Fitting a nanobody to the terminase small subunit

A lone phenylalanine sits among the aspartates at the tip of this bacterial terminase small subunit, one greasy ring in a very acidic tail. That tail and the neighboring helices form the site for a 116-residue nanobody.

The target sequence is: MAQKTITTVPKLRDSLISQLKSMNSDSATFLDLVEDYISFYKIKNELIADIHDRGVSIEWANSATQKGRKKNDSVSELVKVNAQMLKILQQLHIETLEGDDDSDDDFD

The starting nanobody is: QLQLVESGGGLVQAGGSMRLSCAASGSISGYIMGWHRQAPGKQRELVAAILGGATGYDDSVKGRFTISRDNTKNTVYLQMNSLKVEDTAVYYCARYSLRSLFRSYWGQGTQVTVSS

Backbone model:
């Protein structure tokens, strides 16, 4: 049975390349897309960490009496990065698997 | 296991509008939710995604489609305006894993057919 969980960058890269080889699609262009995907994966993890650290809404203050809240920019960037990663998978003809790892996905 | 159920599809004339709904059996708060579509003989493609108040759209639907969510109803919506024949597809709702890039929950899909 093939491993269905990806936990590290080397395992992610190996899984993507293995799937491309099984489809006879491991051309230089597609291997470059794998590296782009890996780059976005690292950025996605940084954005997730920032949202966990600062939340989806950030307090700001100019003085003790002038305060408010604004959206964490990492939230909108995460939506964009996730979309780019999904587009790369589409270009590689790789579909997502059923199910997820829910343990740290909730930002509320 | 989380279940996603799409509804609201059907037949509509070009230029018309349609609203899709995706009801989740559990909480969608704090997750990126999205809509994908698959036309006959084509790959499933991302249409729109949302996290909190942040949204993103494929260029082919930008300005015509609006994704939204109601966390109290655990429901995601796709408002589709100015529909074109090329929007004809099965539309799927998804909840993406933030940590596992290959894992997502998918609905069964709802057919949207745009006639000229």
């Amino acid at each position: 049975m093939a491993q269905k969980t990806i936990t590290t960058v080397p395992k992610l890269r190996d899984s993507l390349i293995s799937q491309l080889k099984s489809m006879n699609s491991d051309s230089a262009t597609f291997l470059d897309l794998v590296e782009d995907y890996i780059s976005f994966y690292k950025i996605k993890n940084e954005l997730i960490a920032d949202i966990h650290d600062r939340g989806v809404s950030i307090e700001w203050a100019n003085s003790a009496t002038q305060k408010g809240r604004k959206k964490n920019d990492s939230v909108s960037e995460l939506v964009k990065v996730n979309a780019q990663m999904l587009k790369i998978l589409q270009q590689l003809h790789i579909e997502t698997l059923e199910g997820d790892d829910d343990s740290d996905d909730d930002f509320d | 296991q989380l279940q996603l159920v799409e509804s609201g599809g059907g037949l509509v004339q070009a230029g018309g509008s349609m609203r899709l709904s995706c009801a989740a059996s559990g909480s969608i708060s704090g997750y990126i939710m999205g809509w994908h579509r698959q036309a006959p003989g084509k790959q499933r493609e991302l249409v729109a995604a949302i996290l909190g108040g942040a949204t993103g759209y494929d260029d082919s639907v930008k300005g015509r489609f609006t994704i939204s969510r109601d966390n109290t109803k655990n429901t995601v919506y796709l408002q589709m305006n100015s529909l074109k024949v090329e929007d004809t597809a099965v539309y799927y709702c998804a909840r993406y894993s933030l940590r596992s890039l290959f894992r997502s929950y998918w609905g069964q899909g709802t057919q949207v057919t745009v006639s000229s």

Every structure and every effect on binding here is computed, not measured. Residues are numbered sequentially along each chain, with no antibody numbering scheme. Each mutant is made from the best design so far and compared with it, and the mutations fall in the nanobody's binding loops, CDR1, CDR2 and CDR3.

In the starting nanobody, I32 in CDR1 rests on target L78 and N82, while S97 in CDR3 grazes target K44 and D105. Does the I32->V, S97->T mutant show enhanced affinity?

Result: No, predicted affinity is diminished, and the starting design stays. The mutant has no reliable modelled pose, so contacts cannot tell us which mutation is responsible.

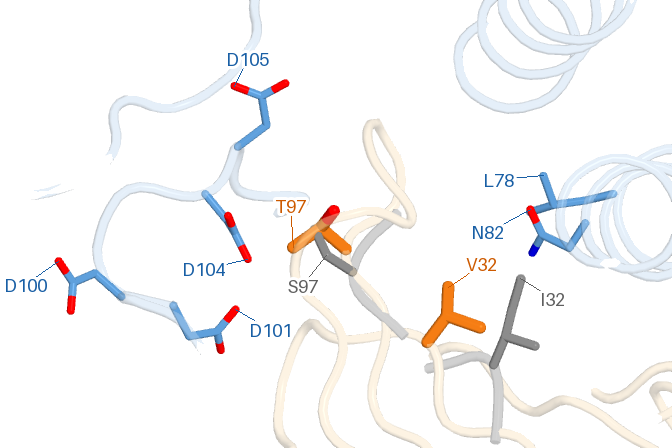
S97->T and I32->V near target L78, N82 and D105, with old side chains in gray, new ones in orange and target residues in blue. In every panel, a dashed line is a polar contact in that particular model; the discussion ignores those that don't recur across predictions.

G30 in CDR1 makes a backbone hydrogen bond to target D108, and S100 in CDR3 has no regular partner. Does G30->N with S100->R enhance binding?

Result: No, the pair reduces predicted binding, and the pose becomes uncertain. An extra arginine might seem a natural match for an acidic tail, but it is not enough in this combination.

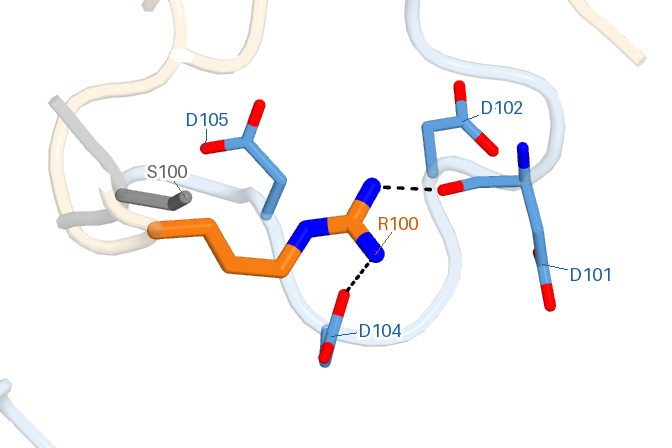
S100->R beside target D101, D102, D104 and D105.

Nanobody S97 lies at the edge of target K44 and D105. True or false: S97->D alone would boost affinity.

Result: False; predicted affinity falls steeply, and no dependable pose emerges. The likely cause is repulsion, since the mutation places a negative charge beside a tail already crowded with them.

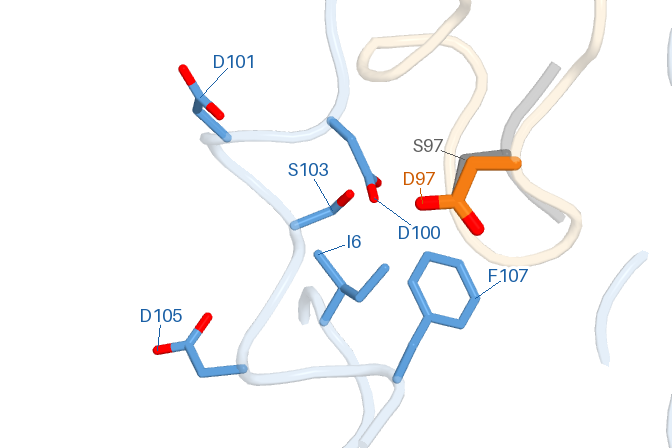
S97->D with target D100, D101, S103 and D105.

In CDR3, L98 nestles against target I48 and F107 and hydrogen-bonds through its backbone to target D105, while R103 leans on target D100. Does the L98->T, R103->S mutant have higher affinity?

Result: No, computed affinity is lower, and the starting design still leads. The new pose is unclear. Losing a hydrophobic side chain or a positive charge near the tail could each plausibly hurt.

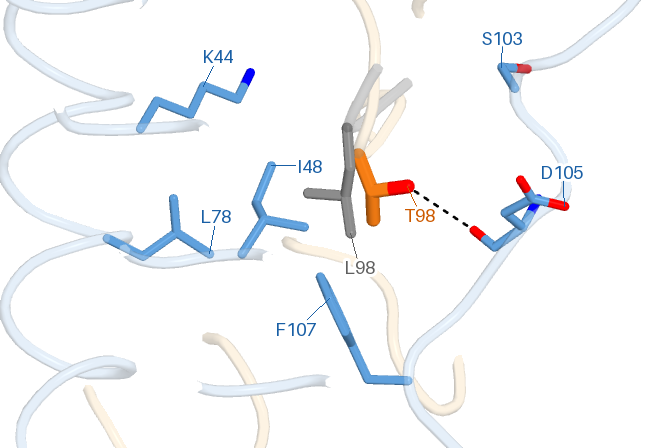
L98->T among target K44, I48, L78 and F107.

Nanobody I32 sits against target L78 and N82, and A49 in CDR2 just reaches target V79. Does I32->L with A49->V strengthen binding?

Result: Yes, it enhances predicted binding, and both mutations carry forward. L32 keeps target N82, and V49 brushes target V79, A83 and L86. Nanobody G30 gains a backbone hydrogen bond with target F107, nanobody L46 gains one to target Q90, and nanobody L51 shifts from target V75 to V79. The pair may seat the helix better, though neither mutation can take the credit alone.

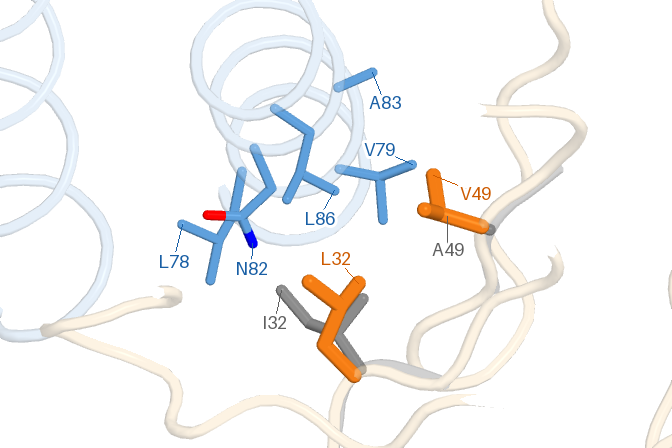
I32->L and A49->V facing target L78, V79, N82, A83 and L86.

A54 in CDR2 is tucked against target V75, S76 and V79, while nanobody S100 now skims target Y37, K44 and D102. True or false: A54->V with S100->R would raise affinity.

Result: False; modelled affinity goes down, with no trustworthy pose. Valine may crowd the helix, but S100->R has appeared in a weaker mutant before, so either could be responsible.

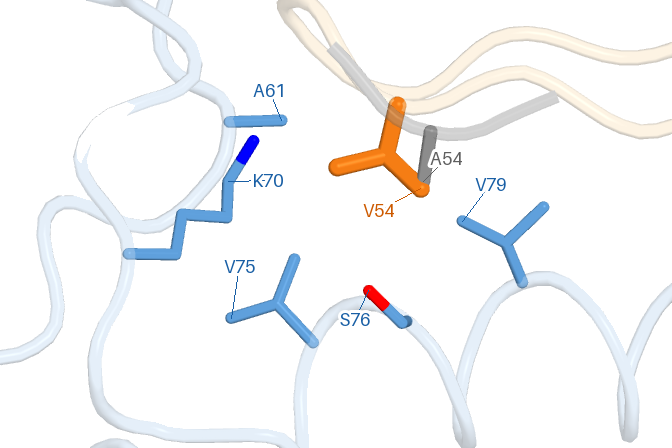
A54->V next to target V75, S76 and V79.

In CDR1, Y31 lies against target D106 and L32 against target N82. Does the Y31->G, L32->V mutant show greater affinity than the best design so far?

Result: No, predicted affinity is comparable, and the mutations are not kept. Both smaller residues only graze their old partners. Elsewhere, nanobody H36 meets target L86 and nanobody R95 forms a salt bridge with target D106, which may offset the losses.

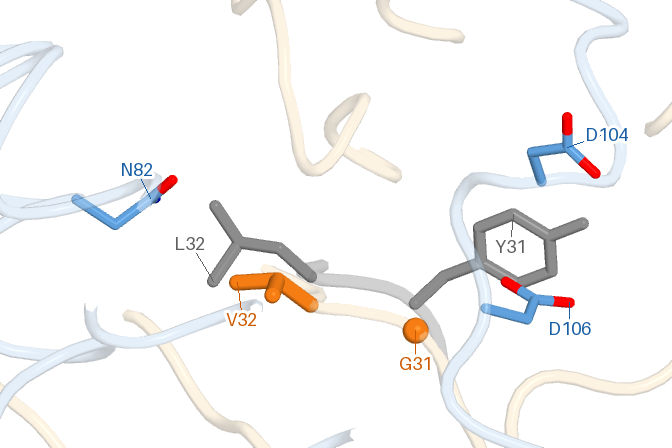
Y31->G and L32->V with target N82, D104 and D106.

G56 in CDR2 lightly touches target V79, and nanobody S97 does the same to target K44 and D104. Does G56->S with S97->N enhance binding?

Result: Yes, predicted binding improves, and this becomes the best design so far. S56 brushes target V79 and A83, N97 has no consistent partner, and nanobody R99 loses its backbone hydrogen bond to target K44. These contacts do not explain the gain.

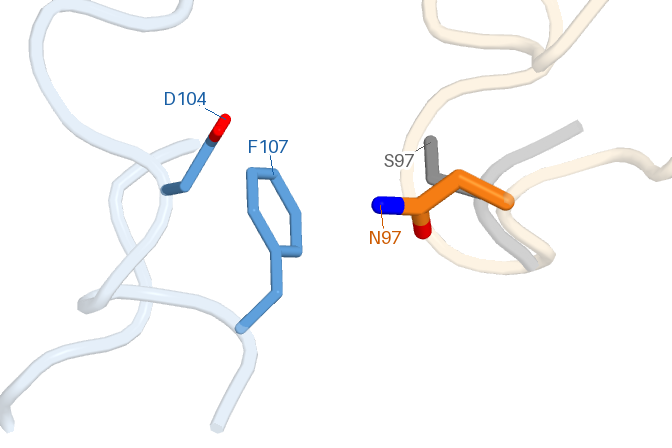
S97->N near target D104 and F107.

Nanobody V49 makes glancing contact with target V79, A83 and L86, and Y96 in CDR3 rests on target L86. True or false: V49->I with Y96->A would boost affinity.

Result: False; expected affinity drops. I49 fits more closely against target V79, N82 and A83, but A96 no longer holds the target, and nanobody D58 loses its salt bridge to target K87. Losing the tyrosine ring may outweigh anything isoleucine adds.

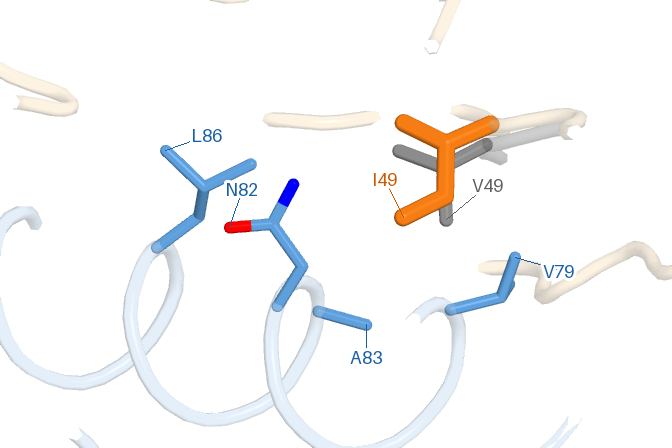
V49->I facing target V79, N82, A83 and L86.

L51 in CDR2 presses on target L78 and V79, while nanobody N97 has no lasting contact. Does the L51->F, N97->W mutant show enhanced affinity?

Result: No, computed affinity is comparable, so neither mutation stays. F51 spans target V75, L78, V79 and F107, and W97 lies along target G99, D102 and S103. There seems to be room for both rings, but broader contact need not mean a better design.

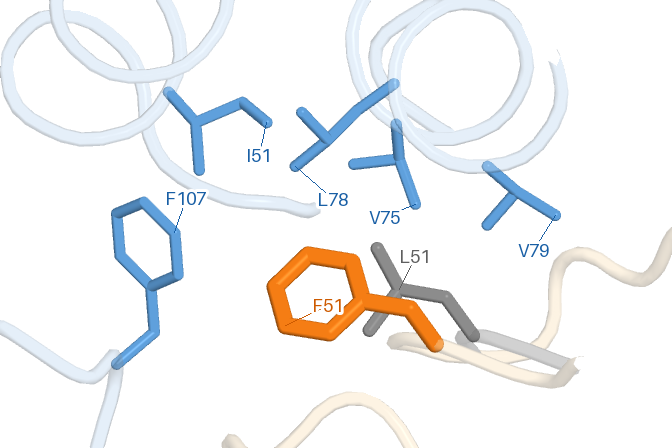
L51->F among target V75, L78, V79 and F107.

T55 in CDR2 only skims target V79, and nanobody N97 still lacks a steady partner. Does T55->V with N97->W improve binding?

Result: No, predicted binding is essentially unaltered, and the pair is set aside. V55 skims target V79 as threonine did, and W97 now just reaches target D101. Its change of partners suggests that the tail offers tryptophan no defined pocket.

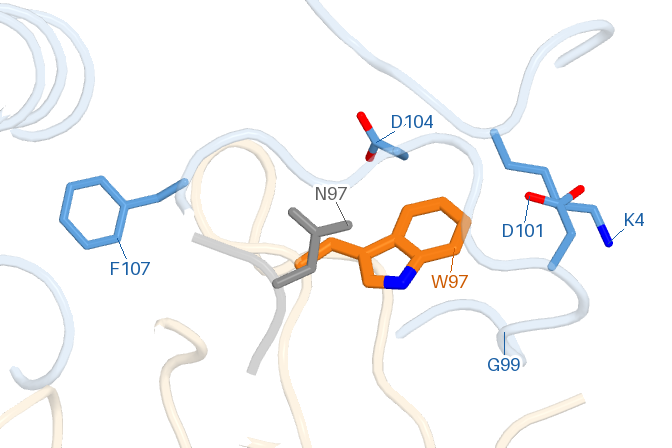
N97->W with target G99, D101, D104 and F107.

Nanobody L32 rests on target N82, and D58 in CDR2 forms a salt bridge with target K87. True or false: L32->Y with D58->P would increase affinity.

Result: False; predicted affinity drops sharply, leaving no credible pose. Tyrosine may be too large against the helix, while proline removes the charge and could distort the backbone. Their effects cannot be separated here.

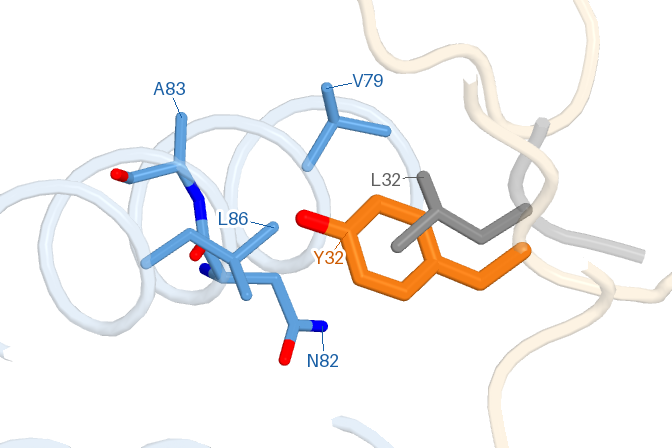
L32->Y beside target V79, N82, A83 and L86.

R99 in CDR3 makes only faint contact with target Y41. Does the R99->G mutant have higher affinity than the best design so far?

Result: No, modelled affinity is comparable, and arginine stays. G99 grazes target Y41, K44 and D105, while nanobody L98, S104 and Y105 pick up contacts. The long side chain appears to contribute little in this design.

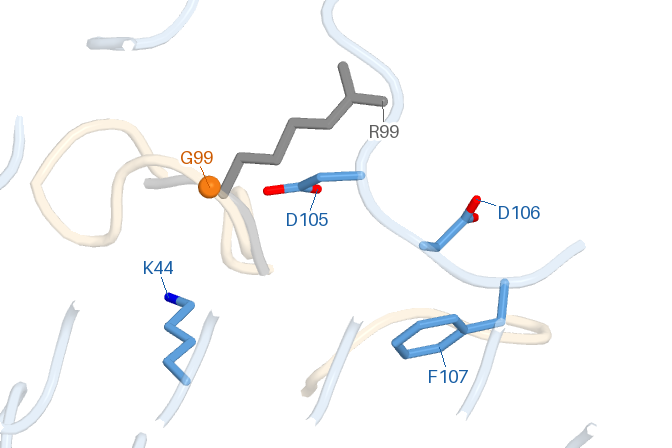
R99->G near target K44, D105, D106 and F107.

F102 in CDR3 lies against target L89. Does F102->R enhance binding?

Result: Yes, it enhances predicted binding and is carried forward. R102 keeps target L89, adds target L16 and I94, hydrogen-bonds to target S15 and Q19, and pairs backbone to backbone with target L97. Arginine probably suits this mixed patch because its hydrocarbon stem can lie along the greasy residues while its tip reaches polar partners that phenylalanine cannot bond with.

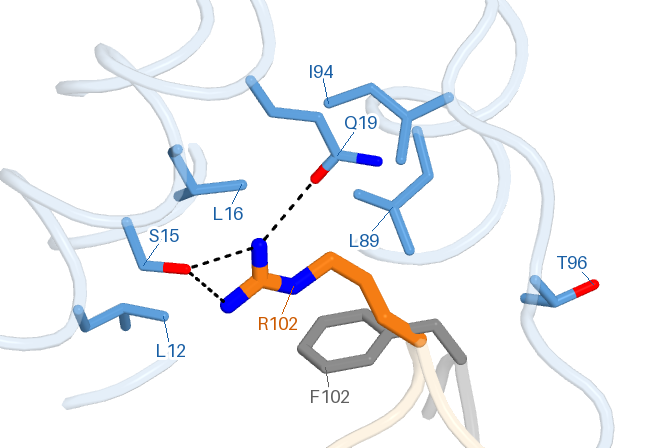
F102->R among target S15, L16, Q19, L89 and I94.

S29 in CDR1 brushes target D106 and F107, and nanobody T55 brushes target V79. True or false: S29->M with T55->K would boost affinity.

Result: False; computed affinity goes down. M29 finds no stable contact, and K55 still only grazes target V79. Nanobody N97 also loses target D104, and nanobody R99 loses target I48. A small polar residue may suit the tail's end better than methionine, although the lysine could share the blame.

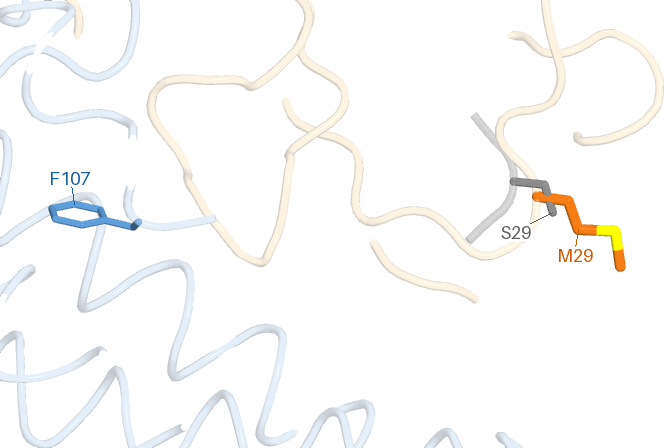
S29->M beside target F107.

Nanobody A54 holds its methyl group against target V75, S76 and V79. Does the A54->G mutant show enhanced affinity?

Result: No, predicted affinity is greatly diminished, and the mutant cannot be placed with confidence. The methyl probably fills a small hollow on the helix, and glycine may also leave CDR2 too flexible.

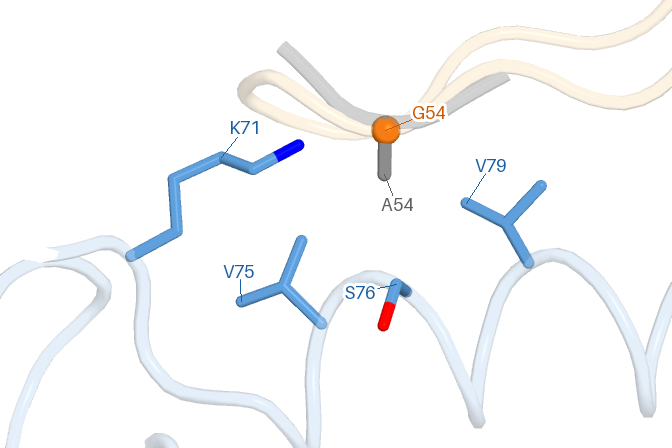
A54->G laid onto the earlier design's pose, with target K71, V75, S76 and V79.

Nanobody V49 lightly touches target V79, A83 and L86, and nanobody S56 just reaches target V79 and A83. Does V49->A with S56->R strengthen binding?

Result: Yes, predicted binding is stronger, and both mutations are kept. A49, the starting residue again, now sits against target V79. R56 hydrogen-bonds to target S76 and stretches along target V79 and K80, despite the lysine's like charge. Nanobody L32 moves from target N82 to V79. The long arginine and small alanine may together let CDR2 settle closer to the helix.

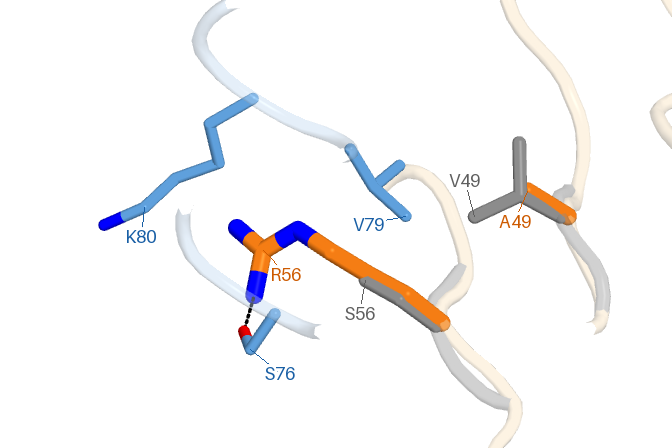
S56->R and V49->A with target S76, V79 and K80, the old nanobody laid onto the new pose.

Nanobody A54 now rests on target K71 and V75, and nanobody N97 hydrogen-bonds to the backbone of target D100. True or false: A54->L with N97->D would raise affinity.

Result: False; predicted affinity falls a long way, and the pose is unresolved. Aspartate at nanobody position 97 was already very damaging by itself, so repulsion from the tail is a likely contributor. Leucine may also be too bulky at position 54.

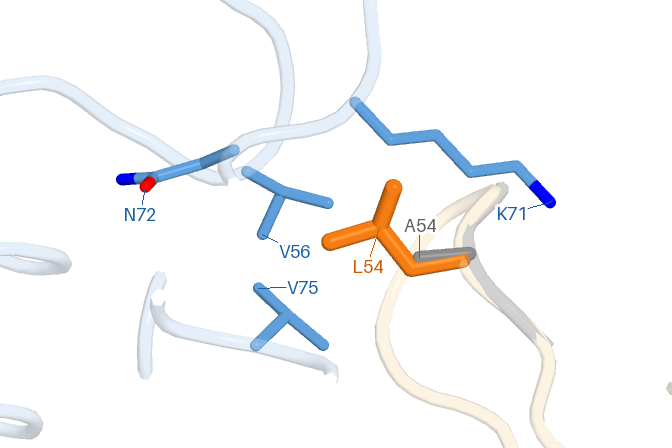
A54->L laid onto the earlier design's pose, with target V56, K71, N72 and V75.

The best design overall is the V49->A, S56->R mutant, whose net changes from the start are I32->L, G56->R, S97->N and F102->R. It is predicted to bind far better than the starting nanobody, and its interface is modelled with confidence.

Its sequence is: QLQLVESGGGLVQAGGSMRLSCAASGSISGYLMGWHRQAPGKQRELVAAILGGATRYDDSVKGRFTISRDNTKNTVYLQMNSLKVEDTAVYYCARYNLRSLRRSYWGQGTQVTVSS

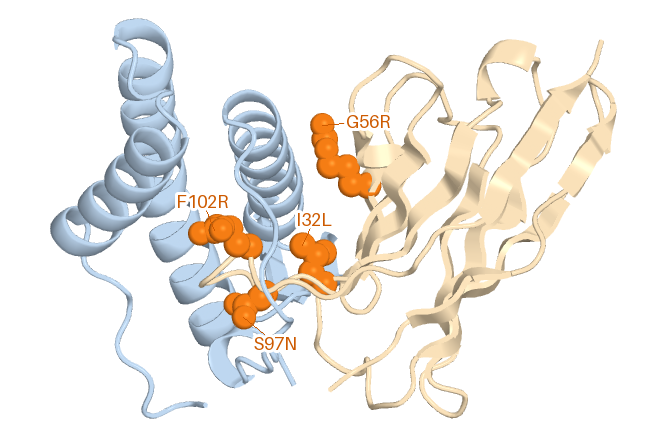
The whole final complex, with the target in pale blue, the nanobody in pale orange and the side chains that differ from the start as orange spheres.

So what does this target want from a binder? Along the target helix from V75 to L89, the predictions favor a closely fitted hydrophobic surface, supplied by nanobody L32, A49, L51, A54, Y96 and L101. Alanine is the preferred residue at 54: glycine alone is very costly, and valine and leucine appear only in weaker double mutants. Arginine is favored where it can lie along a greasy surface and end in a hydrogen bond, most clearly at nanobody position 102 and, together with A49, at 56.

At the tail, the favored design surrounds target F107 with nanobody L51, L98 and the backbone of G30. It meets the aspartates with polar or positive side chains, including nanobody S29, R95, N97 and R103.

The predictions argue most clearly against aspartate at 97 and glycine at 54 in the nanobody. On the weaker evidence of paired mutations, they also discourage shrinking Y96, L98 or R103, and placing tyrosine at 32 or proline at 58. Extra rings at 51 and 97 bring no predicted gain, and mutants with added positive charge at 55 or 100 fare worse, so bulk and charge seem to pay only where the target offers a matching place for them.